Researcher: The target is a DUF309 domain-containing protein from Deinococcales, possibly just one domain of it.

Target sequence: MRSDLQEGAALFNAGLWWEAHEAWEGPWMSAQGQERQFIQGLILLAAALHKRWHHGSLTSRNFEKALTKLADVPEVYRGINVARLREEVRLALNTEGMHPQIPLPSA

Starting binder: SAIQWLLDPRAREGFSSPSAYADFVFDAALEAADERFRRARSRRRRRIWRNLYKKVRRFRRIAESKSSEERAQLAEQILDDFLVFLPQ

Backbone model:
Amino acid sequence: MRSDLQEGAALFNAGLWWEAHEAWEGPWMSAQGQERQFIQGLILLAAALHKRWHHGSLTSRNFEKALTKLADVPEVYRGINVARLREEVRLALNTEGMHPQIPLPSA
Amino acid sequence: SAIQWLLDPRAREGFSSPSAYADFVFDAALEAADERFRRARSRRRRRIWRNLYKKVRRFRRIAESKSSEERAQLAEQILDDFLVFLPQ
Repeated sequence: MRSDLQEGAALFNAGLWWEAHEAWEGPWMSAQGQERQFIQGLILLAAALHKRWHHGSLTSRNFEKALTKLADVPEVYRGINVARLREEVRLALNTEGMHPQIPLPSA
Repeated sequence: SAIQWLLDPRAREGFSSPSAYADFVFDAALEAADERFRRARSRRRRRIWRNLYKKVRRFRRIAESKSSEERAQLAEQILDDFLVFLPQ
């Protein structure tokens, strides 16, 4: 995982999803191709979780858009199991207190 | 308001170019955020709309140096953010 994505991943793993969303926007703007689609997918996953749990909405439009962005990304991308992450987020949208985890490298 | 129908993912199909779409979205989003800021009844709500207004202005500035398709992608991200804070 790019070092500039790691702050957002730590925030995401801690359940600070809007903060993760904001932290990933800069890297997203500088990324191209498949990596750009991957980062945009992460941003949308965080947006979906934030809306679900901090604004009380049951809609999943941000999640559906995330799935579209991630559809062309390999199932495992740069050592991250994207397919597993998508399913963890799906479960977390329906389960209060669940925080999906993006693996971070050891310090 | 114009922002509501723009939230339909097919709304982009009605525009002659990605840049025309993006320009319209940025203008509609600025207007919507400003209106919601003025009507908000809590500090928390006003802060949400103020932050979103600032973000739309920032994205519009960034879009000036981007390709037509990238401008549309920036505009779509703004709409995705609005989806987070608008009622269902």

Modeller: No binder here has been made or tested, and all structures and binding effects are predictions.

Researcher: Can the binder variant Q73K+D80N+F85H out-bind the starting design?

Modeller: No, it is predicted to fall far short. In the starting binder, Q73 hydrogen-bonds to target R36, D80 forms a salt bridge with target K65, and F85 rests against target W18 and H55. The variant has no reliable placement on the target, so I can't single out a mutation. The start remains the incumbent.

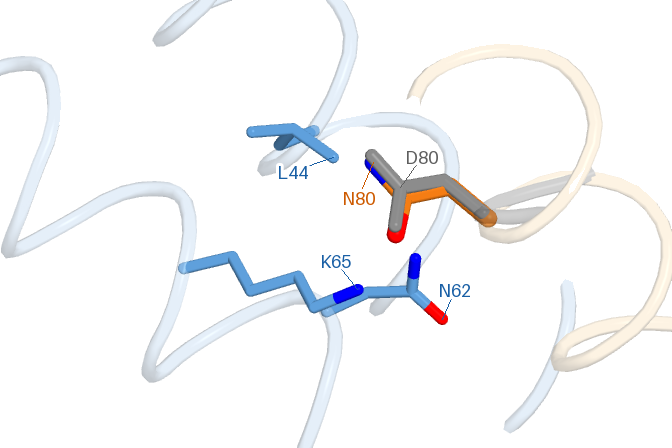
D80N overlaid on the starting pose near target L44, N62 and K65, with the old side chain gray, the new one orange and target residues blue. The close-ups each come from a single predicted structure, whose polar contacts are dashed; the description keeps to bonds found in a majority of the models.

Researcher: How does predicted affinity change with K55G+Q73A+D81F?

Modeller: It falls sharply. Glycine and alanine cannot keep the side-chain bonds to target E25 and R36, and phenylalanine cannot replace D81's hydrogen bond to target H21. Any of these could matter, but the modelled complex is too uncertain to say.

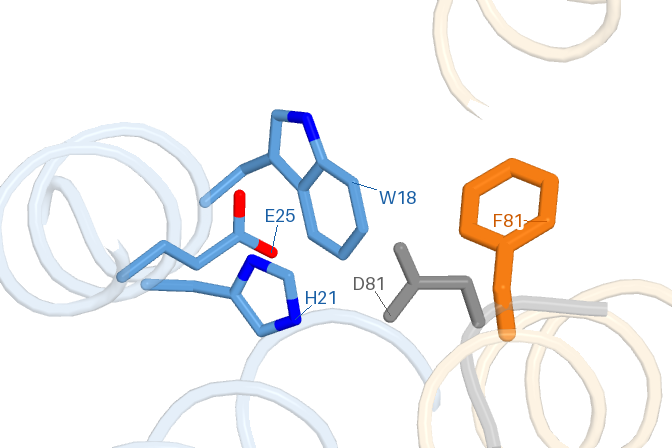
D81F overlaid on the starting pose near target W18, H21 and E25.

Researcher: Is L74I harmful or helpful to the complex?

Modeller: Neither; it is predicted to be roughly neutral. Isoleucine keeps leucine's contact with target W28 and adds M29, while binder F59 trades target W28 for E25. Either hydrophobic shape seems to serve, and the incumbent keeps L74.

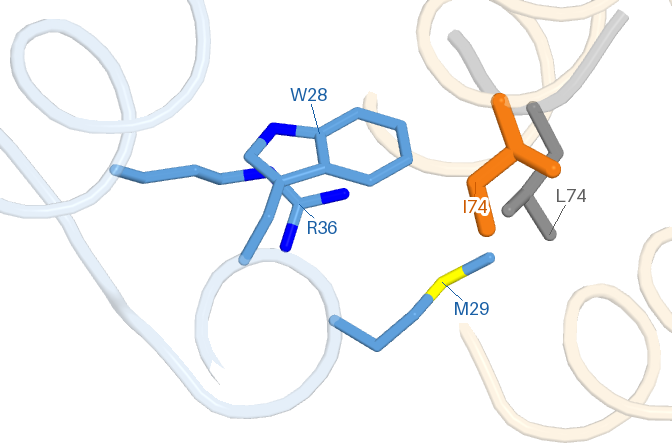
L74I beside target W28, M29 and R36.

Researcher: What's D81S+Q88K likely to do to binding?

Modeller: Likely diminish it greatly. Serine only grazes target H21 and E25, giving up D81's hydrogen bond to H21 and its packing against W18. Binder Q77 also loses its bond to H21. K88 still lies against target T59, but brings positive charge to a region near target K51, so either mutation could be responsible.

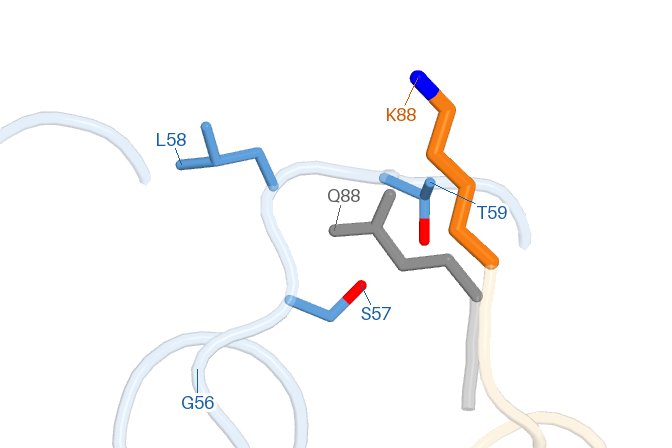
Q88K beside target G56, S57, L58 and T59.

Researcher: I'm worried K66M might wreck binding. Should I be?

Modeller: No, it is predicted to leave binding alone. Binder K66 sits in a loop and only brushes target M29, and methionine finds no lasting contact. The incumbent stays.

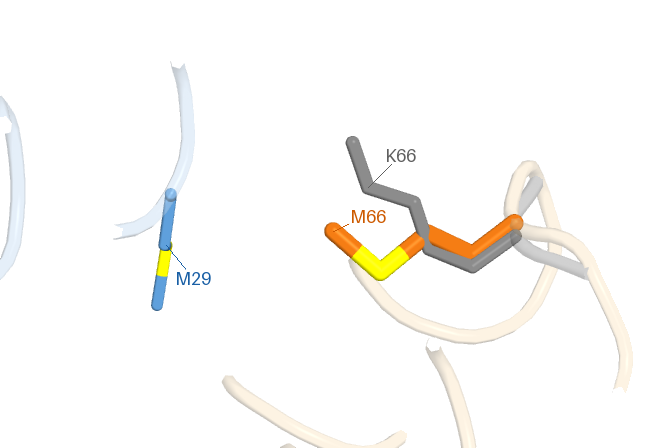
K66M near target M29.

Researcher: Does L83R+Q88D hurt binding?

Modeller: No, it is predicted to help, and this design becomes the incumbent. Where Q88 simply lay against target T59, aspartate hydrogen-bonds to it and forms a salt bridge with target K51. On helix 5, R83 keeps leucine's backbone bond to K51 and adds packing and a hydrogen bond with target N62, though it sits near the like charges of R61 and K65. The new polar bonds plausibly outweigh that repulsion, but the credit belongs to the pair.

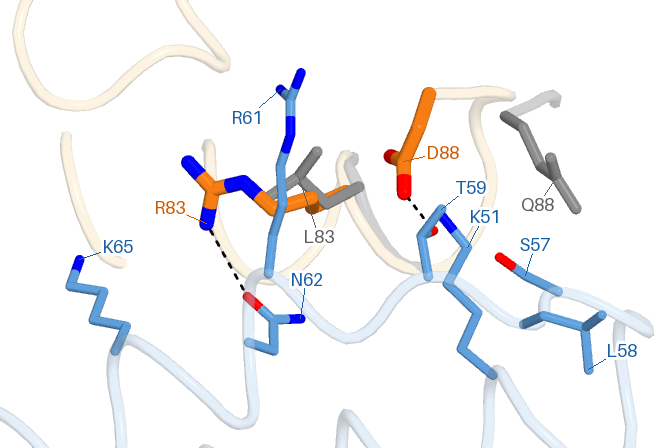
L83R+Q88D among target K51, S57, L58, T59, R61, N62 and K65.

Researcher: Can K55Y+Q77H out-bind the new incumbent?

Modeller: No, its predicted binding is far weaker. Binder K55 pairs with target E22 and E25, salt bridges that tyrosine cannot make, and Q77 lies against target W28. With no dependable pose for the variant, the two effects can't be separated.

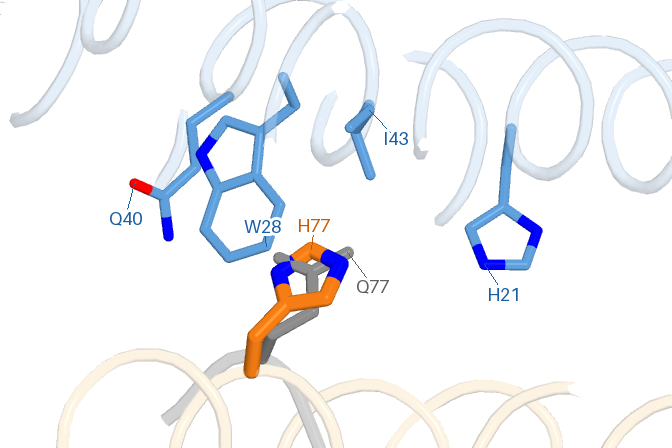
Q77H near target H21, W28, Q40 and I43.

Researcher: Describe the change in predicted affinity from E31Q.

Modeller: It holds steady. This position on binder helix 3 makes no persistent target contact with either side chain, so removing the charge seems immaterial. E31 stays.

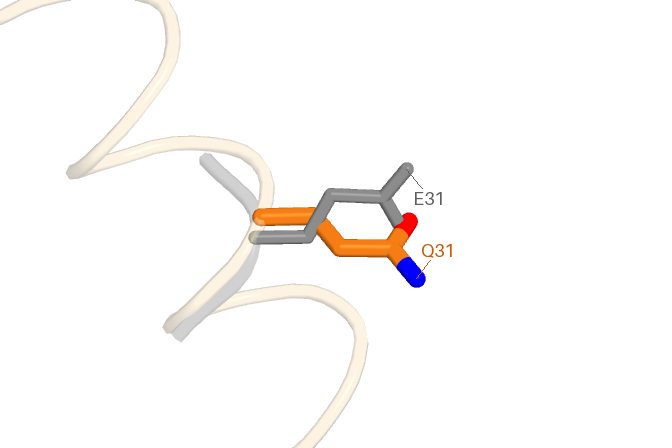
E31Q, with no target residue close enough to draw.

Researcher: Is Q73W+Q77E+V84I harmful or helpful?

Modeller: Very harmful, by prediction. It replaces the glutamine bonded to target R36, puts a charge where Q77 meets target W28, and enlarges the valine nestled among target W18, A47 and K51. Crowding or an ill-placed charge could explain it, but the variant's position is too uncertain to tell.

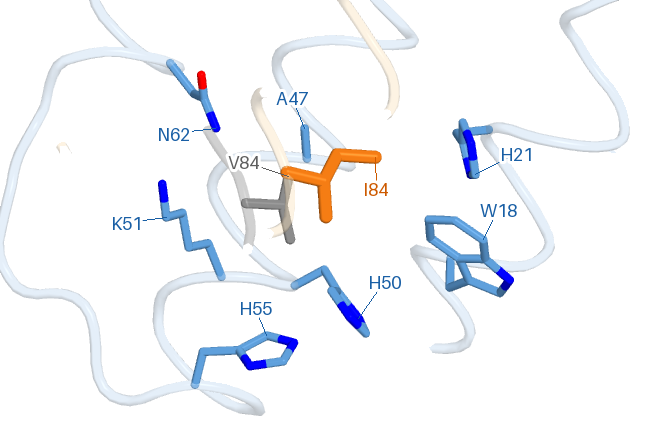
V84I among target W18, H21, A47, H50, K51, H55 and N62.

Researcher: What's R44K+I48L+D88L likely to do?

Modeller: Likely diminish binding. Binder positions 44 and 48 have little contact before or after. L88 loses the salt bridge to target K51 and holds T59 only through a backbone bond, while binder R58 loses a salt bridge to target E25. I suspect the missing acid at 88, though it isn't isolated.

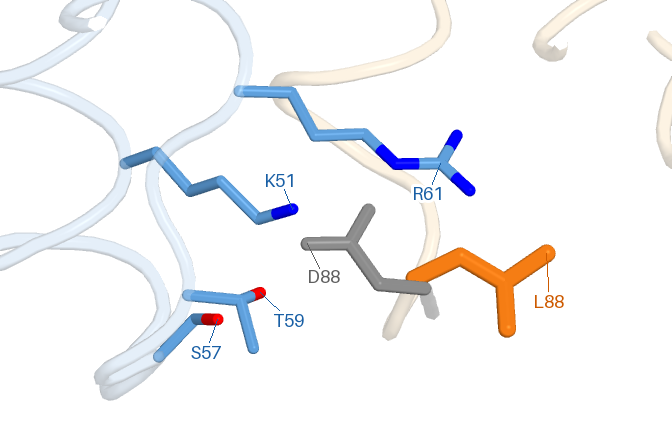
D88L near target K51, S57, T59 and R61.

Researcher: Should I worry about L74A+D80R?

Modeller: Yes, binding is predicted to worsen greatly, with no credible pose. Alanine removes most of the side chain that meets target W28, and arginine puts a positive charge where D80 pairs with target K65. Both are plausible causes.

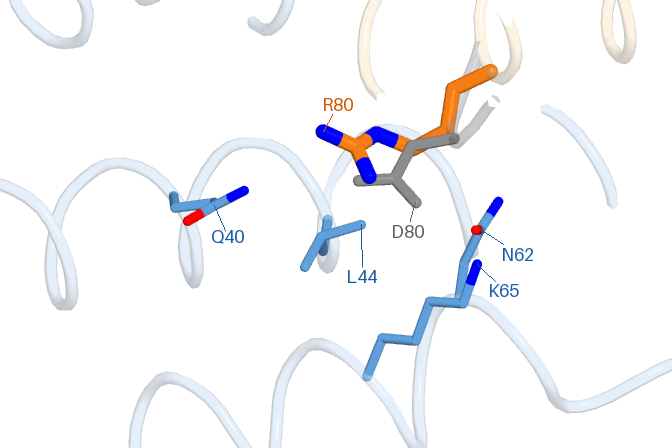
D80R overlaid on the incumbent's pose near target Q40, L44, N62 and K65.

Researcher: Does I48D+E70D+F85L hurt binding?

Modeller: No, it helps in the prediction, and all three carry forward into the new incumbent. Position 48 still only skims target H55, and the shorter acid at 70 keeps the salt bridge to target R36. L85 keeps phenylalanine's contact with target W18 but drops H55, and binder Q73 gains packing against target W28. These modest shifts don't clearly explain the gain.

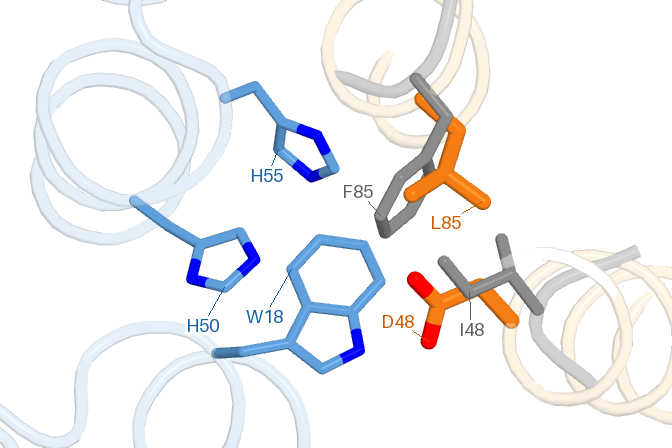
F85L and I48D near target W18, H50 and H55.

Researcher: Can V84S out-bind that incumbent?

Modeller: No, it falls far short in predicted binding. Valine packs against target W18, A47 and K51. Serine keeps only W18 of these packing partners, though it hydrogen-bonds to target N62 and the backbone of A47. I infer that a snug nonpolar fit is worth more here than added hydrogen bonds.

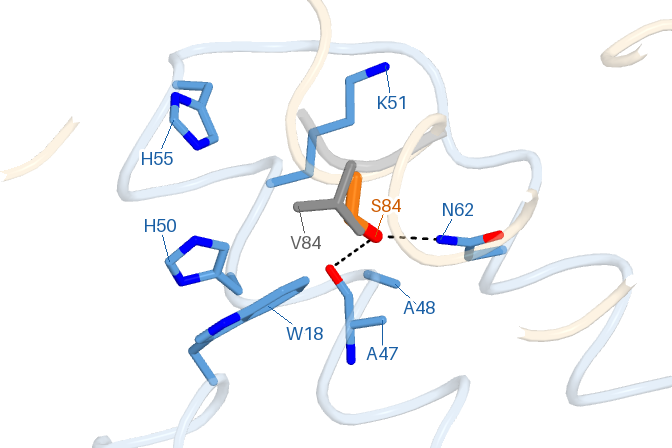
V84S among target W18, A47, A48, H50, K51, H55 and N62.

Researcher: How does predicted affinity respond to D80E?

Modeller: It drops steeply. Glutamate keeps the packing against target L44 and K65 and the salt bridge to K65, and even adds one to R61. But the backbone hydrogen bond with target N62 disappears, as does binder R83's packing there. The extra methylene probably disturbs the fit around N62, so the right charge alone seems insufficient.

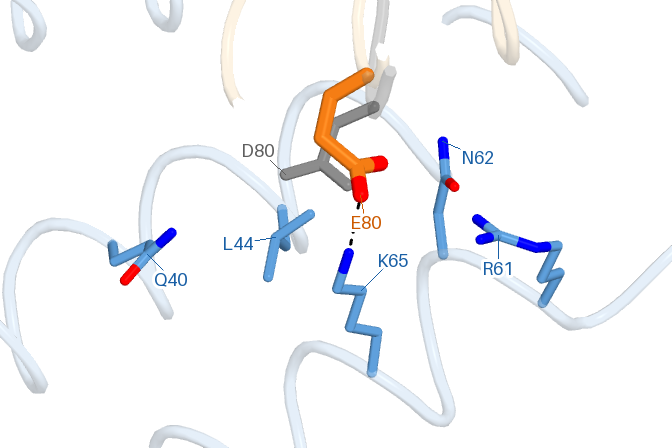
D80E near target Q40, L44, R61, N62 and K65.

Researcher: Is K55P+L74Y harmful or helpful?

Modeller: It is predicted to be very harmful. Proline gives up the salt bridge to target E25 and may distort binder helix 4. Tyrosine touches target M29 as well as W28, and binder F59 and R44 gain contacts, but Q73 leaves W28, and both D80 and R83 lose contacts with target N62. The binder may be seated differently, through either mutation.

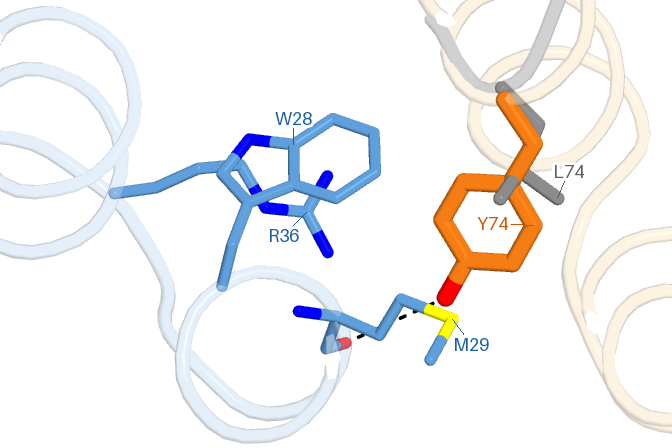
L74Y beside target W28, M29 and R36.

Researcher: What's R58Y+L86F+D88E likely to do to binding?

Modeller: Likely weaken it severely, and no trustworthy pose emerges. In the incumbent, R58 is marginal to target E25, L86 makes a backbone bond to target K51, and D88 engages target K51, S57 and T59. A longer acid or a bulkier neighbour might upset the binder's tail, but that is conjecture.

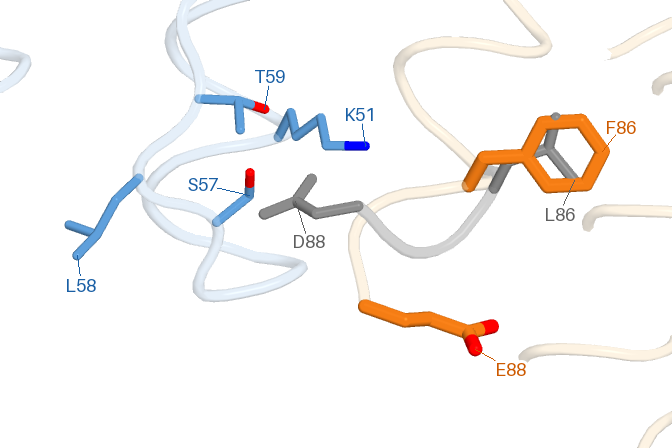
D88E and L86F overlaid on the incumbent's pose near target K51, S57, L58 and T59.

Researcher: I'm worried Q77L might wreck binding. Should I be?

Modeller: No, it is predicted to enhance it, and it becomes the incumbent. Glutamine here only packs against target W28, its early hydrogen bond to H21 already gone. Leucine packs against both W28 and Q40, and binder R44 now packs against and hydrogen-bonds to target H54. A nonpolar side chain probably suits the tryptophan surface better, consistent with the poor designs containing histidine or glutamate here.

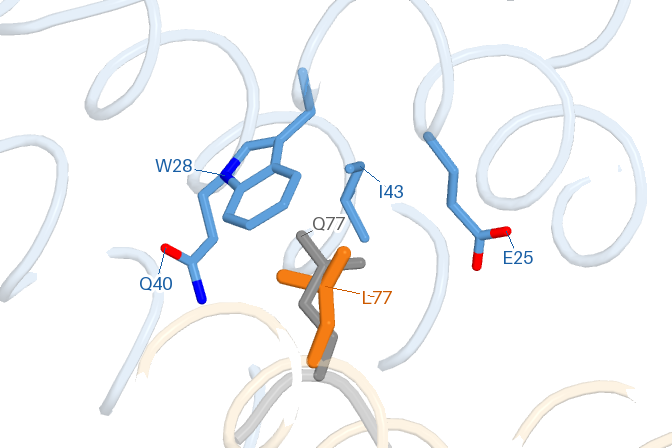
Q77L near target E25, W28, Q40 and I43.

Researcher: Does R44E hurt binding?

Modeller: No, predicted binding is essentially unchanged. Glutamate loses arginine's packing against target H54 but still hydrogen-bonds to it, so the sign of the charge seems unimportant. R44 stays.

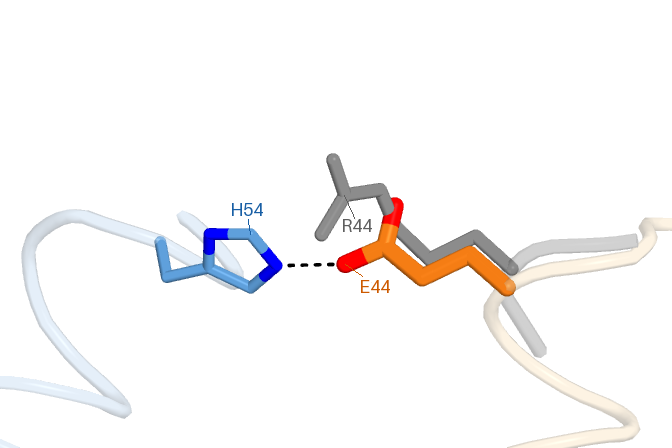
R44E beside target H54.

Researcher: Which design is best overall?

Modeller: The one carrying I48D+E70D+Q77L+L83R+F85L+Q88D. It is predicted to bind far better than the start, with a confidently modelled interface.

Final binder: SAIQWLLDPRAREGFSSPSAYADFVFDAALEAADERFRRARSRRRRRDWRNLYKKVRRFRRIAESKSSEDRAQLAELILDDFRVLLPD

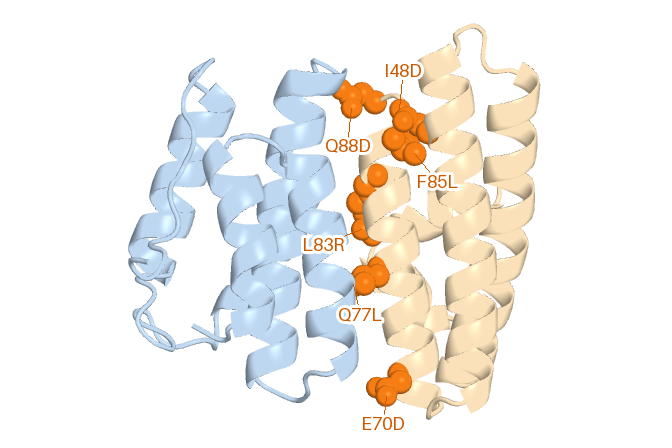
The final complex, target pale blue and binder pale orange, with side chains that differ from the start as orange spheres.

Researcher: What does this target want from a binder?

Modeller: The predictions favor an interface carried mainly by binder helix 5 and the tail after it. They favor aliphatic side chains against the target's tryptophans: leucine or isoleucine at 74 and leucine at 77 for W28, and valine at 84 with leucine at 85 for W18. Binder F59 and I62 cover target M29.

Around these, the favored design places aspartates at 70, 80 and 88, facing target R36, K65 and K51. It keeps binder K55 paired with target E25, Q73 bonded to R36, D81 bonded to H21, and R83 against N62. Binder positions 31, 44 and 66 tolerate the changes tried.

The clearest things to avoid are lengthening D80 and putting serine at 84, each predicted to be very costly alone. Replacing K55, Q73, D81 or D88 also looks risky, though that evidence comes only from combined mutations.